Client: My target is the bacterial nucleoid-associated protein UY92_C0014G0096, and my binder is an antibody Fv.

Target: MFNKLKQFKDLRDQAKELQSKLAEETVTVKTAGDKVILTLDGNLTLTALAIDDDLLSPDKKTKLQEAIKEAHADALKKIQRIMAMKMKEMGGLPNIPGLS

Starting design: VH: QVQLQQSDAELVKPGASVKISCKASGYTFRDNFMHWAKQKPEQGLEWIGYIITDVGYTKYNEKFKGKATLTADKSSSTAYMQLNSLTSEDSAVYFCKRNRIGHWGQGTTLTVSS VL: DIQMTQSPASLSVSVGETVTITCRASENIGNELAWYQQKQGKSPQLLVYAADILKDGVPSRFSGSGSGTQYSLKINSLQSEDFGSYYCQHQGIDHYTFGGGTRLEIK

Here is the predicted structure of the unmutated complex.
């Protein structure tokens, strides 16, 4: 019982450390010919979304939606690289007993 | 280690312009925010604006539009804030800060004196 | 434009006391709020972000709470190193408005 409590505490401490390291990082992507600029932080918070006025009319709705979807997907790929780098700096992934 | 090193204190006359620098190290400079804030002892902290470095997108507090201009130079990992048409109301400490949740520079004291 | 009203403007308290500082937004800010500590002559330091998430390395005697338009920073069992100024900040997508600040002084 005490060994399992220590393992849970160690995992939670590692997750908080990773969350803290990721909170300071950002990725920015551009889509729709630089008319959409989107920024996510390392904990997946949207921190900037700039939209060119050319995309703010009813006939551009689908193009804008697709540009945001693409930018978000691209930002997630870049965040995966940052997460992997931060985990490597910490000596690897958190080890979760019974889940690995 | 992330570090933001700001330029030295400035003593200037009313009507002049000044350019404050913020040199970054310890992280990848491009596509990060550089925020700027003003602090007067009696009035606390005010957000001036940010630049997303490399991309060059800027957002300003309306109060500082026309007063402040934010730029960045990727090759030197340095962000800049230019303040124009200085008055005594611009005397303050100015800080740079990386991202929403990140390190602060040490501050640059600007004194505008006649 | 969102207004942030922080209170009190100053407090005079003793080591060991519990302190609560409040910040009121002019509209719902969806927990997009940070708390900073600033010691004399130093840069601000982040304590809390997203209303209630403690920055790694900040002592557990600090806690943030609130939702909607009302937010608080609580300091339990005040220590001598906690004296200084405290600021809230709304961290919205296009707005980064500071509260007026709270000076916390030793009694």
């Amino acid at each position: 019982m005490f060994n399992k409590l220590k393992q849970f505490k160690d995992l939670r401490d590692q997750a908080k450390e990773l969350q803290s390291k990721l909170a300071e990082e950002t990725v920015t992507v551009k889509t729709a010919g630089d008319k959409v600029i989107l920024t996510l932080d390392g904990n997946l918070t949207l921190t900037a979304l700039a939209i060119d006025d050319d995309l703010l009319s009813p006939d551009k709705k689908t193009k804008l939606q697709e540009a945001i979807k693409e930018a978000h997907a691209d930002a997630l790929k870049k965040i995966q690289r940052i997460m992997a780098m931060k985990m490597k700096e910490m000596g690897g992934l958190p080890n979760i007993p019974g889940l690995s | 280690q992330v570090q933001l090193q700001q330029s030295d204190a400035e003593l200037v006359k009313p009507g002049a312009s000044v350019k404050i620098s913020c040199k970054a190290s310890g992280y990848t400079f491009r596509d990060n925010f550089m925020h700027w804030a003003k602090q007067k002892p009696e009035q606390g902290l005010e957000w001036i604006g940010y630049i997303i470095t490399d991309v060059g997108y800027t957002k300003y507090n309306e109060k500082f539009k026309g007063k402040a201009t934010l730029t960045a130079d990727k090759s030197s990992s340095t962000a800049y804030m230019q303040l124009n048409s200085l008055t005594s109301e611009d005397s303050a400490v100015y800080f740079c800060k990386r991202n929403r949740i990140g390190h602060w520079g040490q501050g640059t004291t600007l004194t505008v004196s006649s | 434009d969102i207004q942030m009203t922080q209170s009190p403007a100053s407090l005079s308290v003793s080591v060991g006391e519990t302190v609560t500082i409040t910040c009121r937004a002019s509209e719902n800010i969806g927990n997009e709020l940070a708390w900073y500590q600033q010691k004399q002559g130093k840069s601000p330091q982040l304590l809390v972000y997203a209303a209630d998430i403690l920055k790694d390395g900040v002592p557990s005697r600090f806690s943030g709470s609130g939702s909607g338009t009302q937010y608080s920073l609580k300091i339990n069992s005040l220590q001598s190193e906690d004296f200084g100024s405290y600021y809230c900040q709304h961290q919205g997508i296009d707005h980064y408005t500071f509260g007026g600040g709270t000076r916390l002084e030793i009694k």

How does it sit?

Consultant: Every structure and outcome here is computed, not measured. Numbering is sequential along each chain; H: and L: mark the antibody's heavy and light chains, and unprefixed residues are the target's.

The heavy chain covers a set of strands, with H:Phe33 against Thr26, Thr39, Thr47 and Ala48. In CDR-H3, H:Arg98 forms a salt bridge with Glu25 and H:Asn99 hydrogen-bonds to the Glu24 backbone. The light chain reaches the adjoining helix, where L:Tyr49 meets Ala23 and L:Lys55 pairs with Glu24, while L:Ile93 lies along Leu46, Ala48 and Leu49.

Client: Summarise the binding consequence of H:Asp31Met + L:Tyr49His.

Consultant: Greatly reduced binding is predicted. In the parent sequence, H:Asp31 in CDR-H1 makes a backbone hydrogen bond to Thr26, and the framework's L:Tyr49 covers Ala23. Losing an acid and shrinking a ring could each matter, but the variant cannot be placed reliably.

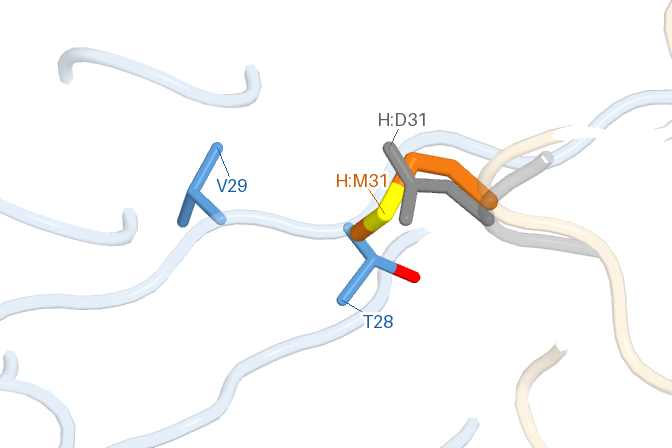
H:Asp31Met overlaid on the parent's pose near Thr28 and Val29, with the old side chain gray, the new orange and target residues blue. Dashes in these pictures mark polar contacts in a single prediction; the discussion ignores those that don't recur across predictions.

Client: With H:Val55Gly + H:Asn99Gly + L:Ile93Leu, is binding tightened or loosened?

Consultant: Much loosened, by the look of the prediction. The glycines remove H:Val55's side chain from Lys30 and Ile37, and H:Asn99's from Glu24 and Thr26; leucine reshapes CDR-L3. No dependable pose emerges, so the cause stays open.

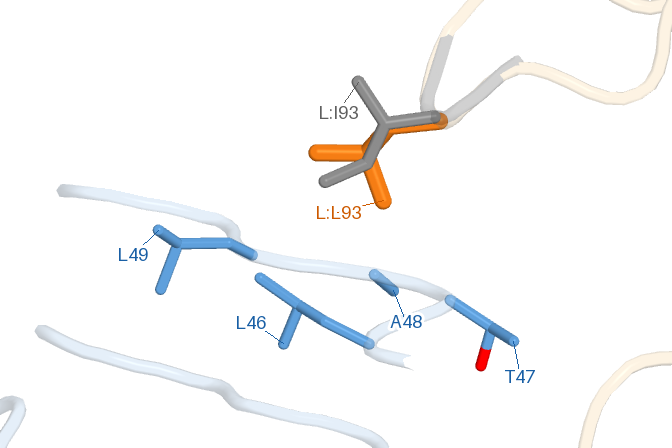
L:Ile93Leu overlaid on the parent's pose, beside Leu46 through Leu49.

Client: Would ordering H:Arg100His + H:Gly102Lys give me a better binder?

Consultant: No, a worse one is expected. In CDR-H3, H:Arg100 rests against Thr47 and H:Gly102 grazes Glu24. Lysine might seem a good partner for that acid, but the uncertain placement offers no evidence of pairing.

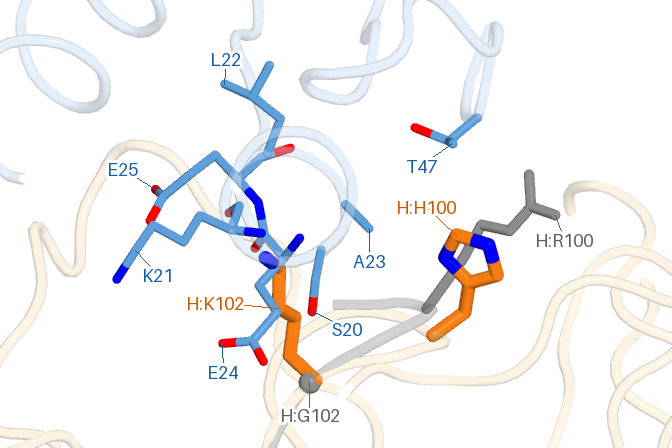
H:Arg100His + H:Gly102Lys overlaid on the parent's pose, near Ser20 through Glu25 and Thr47.

Client: Does H:Arg98Trp + H:Gly102Ser compromise binding relative to the parent sequence?

Consultant: Yes, it is predicted to. Tryptophan cannot reproduce H:Arg98's salt bridge with Glu25, and serine adds bulk near Glu24. Either could contribute, though the modelled complex is too doubtful to tell.

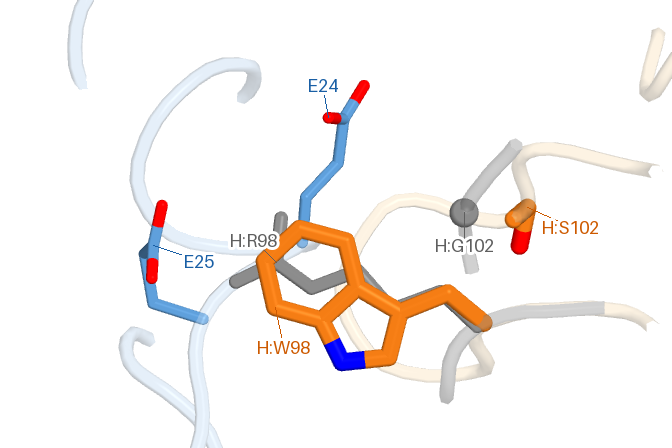
H:Arg98Trp + H:Gly102Ser overlaid on the parent's pose, by Glu24 and Glu25.

Client: What is the consequence of H:Arg100Thr + L:Tyr49Leu?

Consultant: Reduced binding, as computed. A long cation at Thr47 becomes short and neutral, and the ring over Ala23 becomes aliphatic. The new contacts are unresolved.

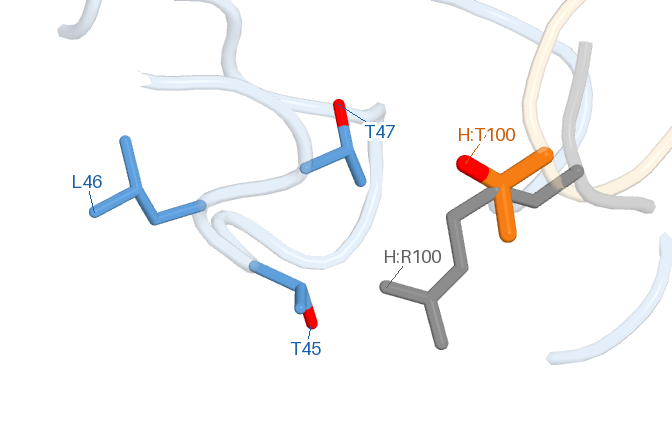
H:Arg100Thr beside Thr45, Leu46 and Thr47.

Client: Tighter or looser with H:Asn99Tyr + H:Ile101Val + L:Ile53Val?

Consultant: Looser, the prediction suggests. The valines trim side chains at Ala23 and, marginally, Gln19. Tyrosine replaces the small amide that bonds to Glu24, a plausible cost, but no trustworthy pose confirms it.

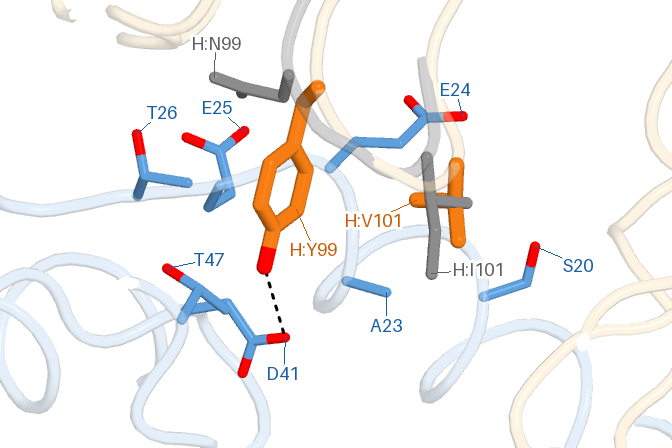
H:Asn99Tyr + H:Ile101Val near Ala23 through Thr26.

Client: Would H:Tyr57Trp + L:Ile53Val be a better order?

Consultant: No, it is predicted to bind worse. H:Tyr57 in CDR-H2 lies against Ile37 and Ala50, while L:Ile53 in CDR-L2 only brushes Gln19. A bigger ring might fit that nonpolar patch poorly, but its position is uncertain.

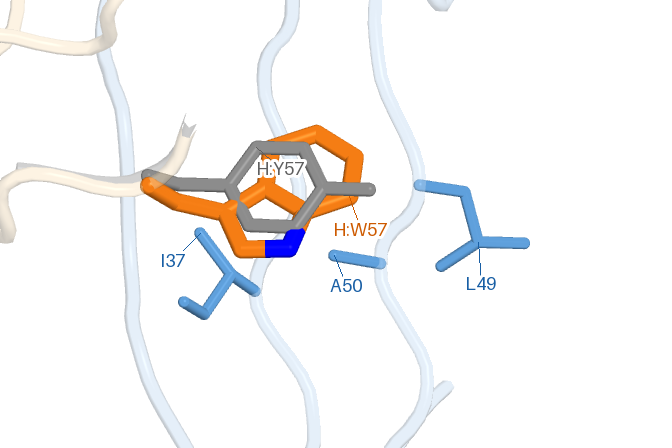
H:Tyr57Trp with Ile37, Leu49 and Ala50.

Client: Does H:Arg98Lys + L:Ile93Phe compromise binding?

Consultant: No, it roughly matches the parent sequence in the prediction, though in a different pose. H:Lys98 keeps the charge but loses the Glu25 bridge and finds no stable partner. L:Phe93 leaves the Leu46 region for Glu25, Lys86, Met90 and Pro94. A similar outcome can thus conceal a different interface. Neither change is kept.

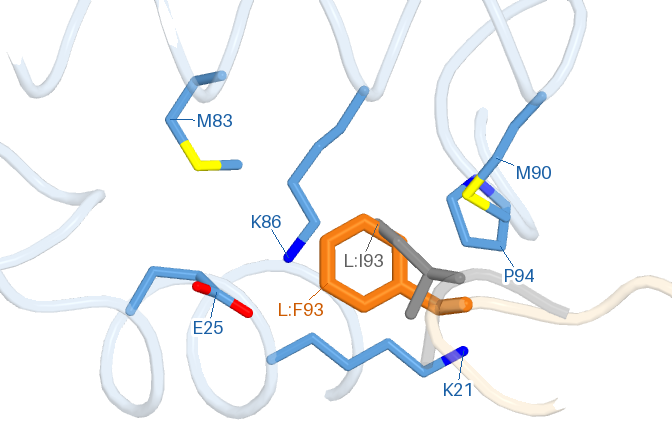
L:Ile93Phe with the old binder overlaid on the new pose, near Glu25, Lys86, Met90 and Pro94.

Client: Summarise H:Tyr57Thr + H:Arg100His + H:Ile101Val.

Consultant: Sharply reduced binding is predicted. Side chains shrink at Ile37 and Ala50, at Thr47 and at Ala23. The combined loss of surface may be responsible, but there is no credible pose to check.

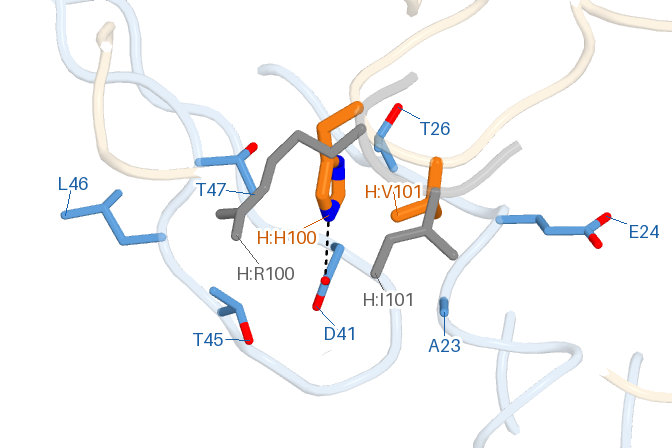
H:Arg100His + H:Ile101Val near Ala23, Asp41 and Thr47.

Client: Does H:Phe33Ser + H:Ile52Gln tighten or loosen binding?

Consultant: It loosens it greatly, as modelled. H:Phe33 covers the threonine-rich strands and H:Ile52 meets Thr28. Threonine offers a methyl group as well as a hydroxyl, so this surface may prefer nonpolar partners. That is an inference, since the variant's placement is unreliable.

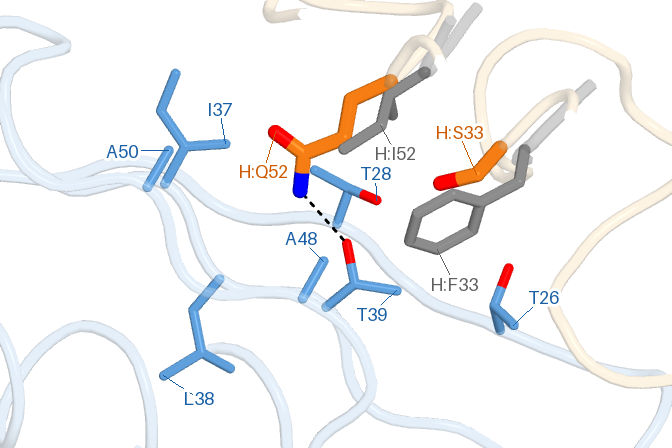
H:Phe33Ser + H:Ile52Gln with Thr26, Thr28, Ile37, Thr39 and Ala48.

Client: Would ordering H:Tyr50Arg + H:Tyr57Asp + L:Ile53Val get me a better binder?

Consultant: No, a worse one, by prediction. H:Tyr50 skims Ala48, H:Tyr57 covers Ile37 and Ala50, and L:Ile53 is peripheral. Those nonpolar target side chains offer charges no partner, which may explain it, although the new contacts cannot be established.

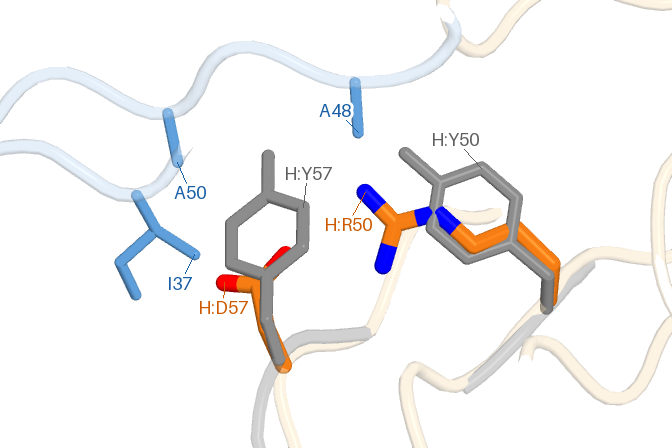
H:Tyr50Arg + H:Tyr57Asp beside Ile37, Ala48 and Ala50.

Client: Does H:Phe33Leu + L:Ile93Leu compromise binding?

Consultant: No, it's a predicted improvement, and it becomes the parent sequence. H:Leu33 retains only Thr39 from phenylalanine's contacts, while L:Leu93 keeps Leu46 and Ala48 and exchanges Leu49 for Thr47. H:Tyr57 loses Ile37, but H:Asn99 gains a hydrogen bond to Thr26, and L:Asp56 a backbone one to Ser20. Perhaps the leucines preserve nonpolar cover while letting polar groups settle; neither earns the credit alone.

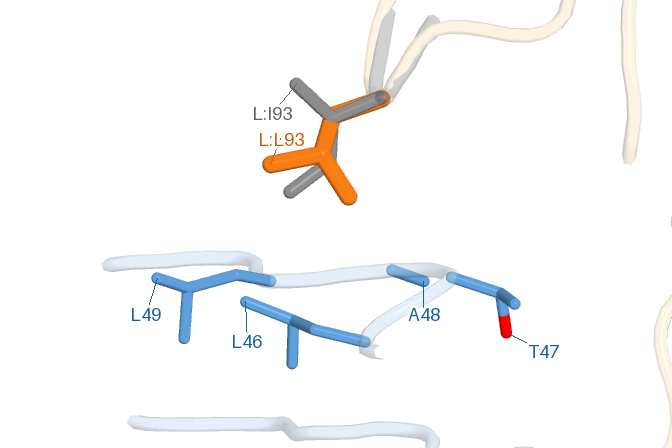
L:Ile93Leu alongside Leu46 through Leu49.

Client: What does H:Tyr57Lys + H:Arg100Asn + L:Tyr49Trp do?

Consultant: Predicted binding is essentially unaltered. H:Lys57 adds Ile37 to its Ala50 contact, L:Trp49 spreads from Ala23 to Gln19 and Ser20, and H:Leu33 reaches Thr47. H:Asn100 stays on Thr47 but forfeits the salt bridge that arginine makes with Asp41 in this parent. Gains and losses may cancel, and the parent sequence stays.

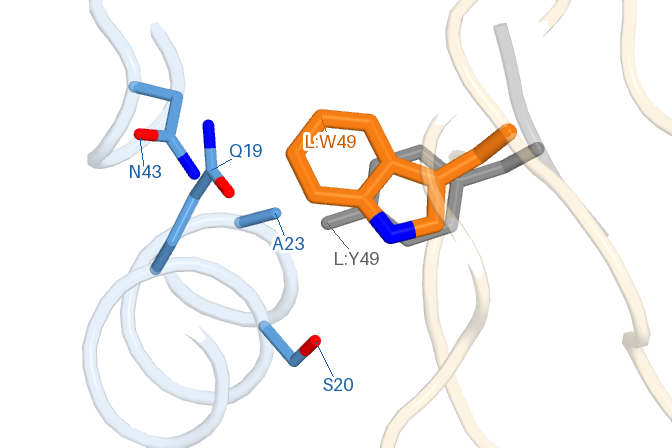
L:Tyr49Trp by Gln19, Ser20 and Ala23.

Client: With H:Asp31Glu + H:Asn99Pro + L:Ile53Thr, is binding tighter or looser?

Consultant: Far looser, by the look of the model, and the pose shifts. H:Glu31 gives up backbone bonds to Thr26 and Thr28 and merely grazes Met85 and Lys88. H:Pro99, which cannot donate hydrogen bonds, leaves Glu24 and Thr26 for a faint touch on Glu89. L:Thr53 loses Gln19, and the bridges to Glu25 and Asp41 disappear. Disrupting the network around Thr26 may unseat the binder.

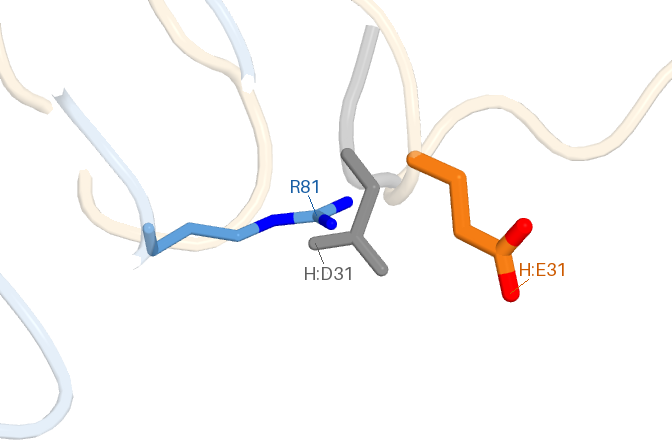
H:Asp31Glu near Arg81, with the old binder overlaid on the new pose.

Client: Would H:Arg30Thr + H:Val55Ala give me a better binder?

Consultant: Yes, a better one is predicted, and both changes carry forward. H:Arg30 has no lasting contact, whereas threonine lightly meets Thr28. H:Ala55 keeps Ile37 and releases Lys30. H:Asp31 gains contact with Val27 and a backbone-to-backbone bond with Thr28, and H:Asn32 bonds to Thr26. Smaller side chains may let CDR-H1 lie closer along the strand.

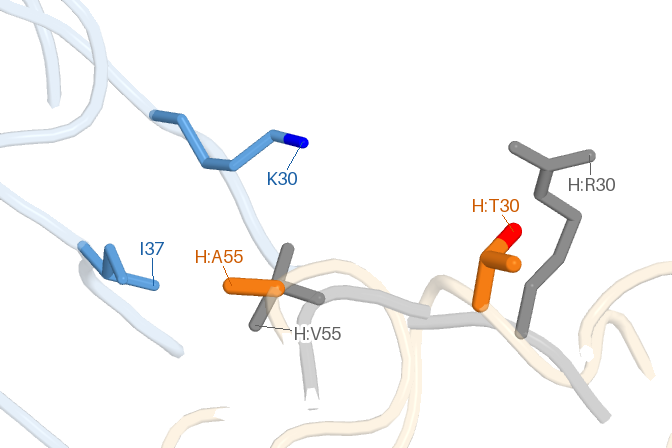
H:Arg30Thr + H:Val55Ala with Lys30 and Ile37.

Client: Is binding compromised by H:Tyr57Phe + H:Asn99Thr?

Consultant: Yes, according to the prediction. H:Phe57 preserves the Ala50 contact. H:Thr99 still touches Thr26 but loses the hydrogen bonds to it and to Glu24. H:Asp31 and H:Asn32 also lose bonds to Thr26, and L:Ile53 leaves Gln19. New bonds from H:Arg98 to the Glu24 backbone and H:Arg100 to Thr45 apparently fail to compensate. I suspect the missing amide, though it is not isolated.

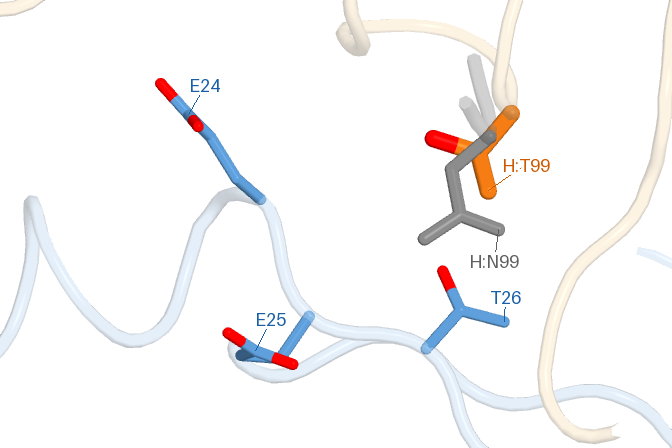
H:Asn99Thr beside Glu24, Glu25 and Thr26.

Client: Summarise the consequence of H:Ala55Gly + H:Ile101Ala + L:Ile53Asn.

Consultant: Enhanced binding is predicted, and this becomes the parent sequence. H:Gly55 lets go of Ile37, H:Ala101 still meets Ala23, and L:Asn53 turns a simple contact with Gln19 into a hydrogen bond. L:Tyr49 reaches Gln19, L:Lys55 bonds to the Ser20 backbone, and H:Lys74 no longer sits near the like-charged Lys30. Less bulk and an added amide may suit the polar helix, but the changes share the credit.

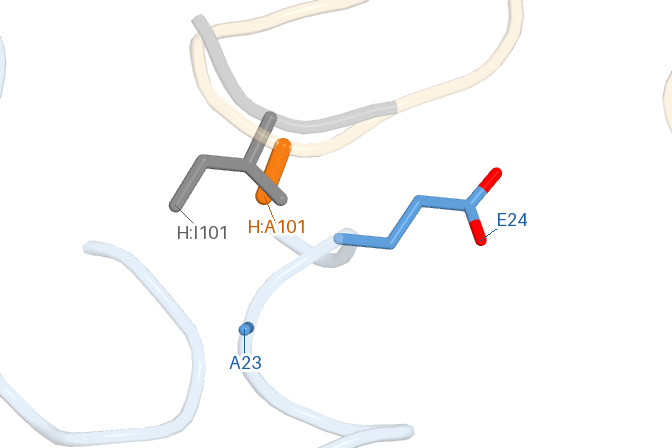
H:Ile101Ala next to Ala23 and Glu24.

Client: Which design is best overall?

Consultant: That last one, predicted to bind far better than the start, with a confidently modelled interface. It carries H:Arg30Thr + H:Phe33Leu + H:Val55Gly + H:Ile101Ala + L:Ile53Asn + L:Ile93Leu.

Final design: VH: QVQLQQSDAELVKPGASVKISCKASGYTFTDNLMHWAKQKPEQGLEWIGYIITDGGYTKYNEKFKGKATLTADKSSSTAYMQLNSLTSEDSAVYFCKRNRAGHWGQGTTLTVSS VL: DIQMTQSPASLSVSVGETVTITCRASENIGNELAWYQQKQGKSPQLLVYAADNLKDGVPSRFSGSGSGTQYSLKINSLQSEDFGSYYCQHQGLDHYTFGGGTRLEIK

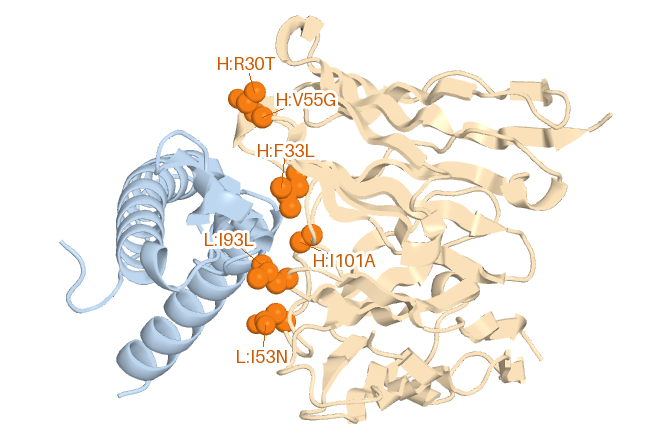
The final complex, with the target pale blue, the binder pale orange and side chains differing from the start as orange spheres.

Client: What does this target want from a binder?

Consultant: The predictions favor a hydrogen-bond network from Glu24 to Thr28, supplied by H:Asp31, H:Asn32 and H:Asn99. Every variant replacing H:Asp31 or H:Asn99 fares worse, though always alongside other changes. Complementary charges surround it: H:Arg98 with Glu25, H:Asp31 with Lys78, H:Asp54 with Lys30 and L:Asp56 with Lys21.

On the strands, they favor nonpolar cover: leucines at H:33 and L:93, with H:Tyr50, H:Ile52 and H:Tyr57, over Ile37, Thr39 and Leu46 through Ala50. At the helix, they favor an aromatic at L:49 and polar partners such as L:Asn53 for Gln19 and Ser20. Small residues suit H:30, H:55 and H:101 in the combinations kept.

They argue against making H:33 and H:52 polar together, charging both H:50 and H:57, or sacrificing the Thr26 bonds. Context matters too: H:Gly55 and L:Leu93 belong both to the best design and to a much poorer variant lacking H:Asn99, so a losing combination need not rule out each of its changes.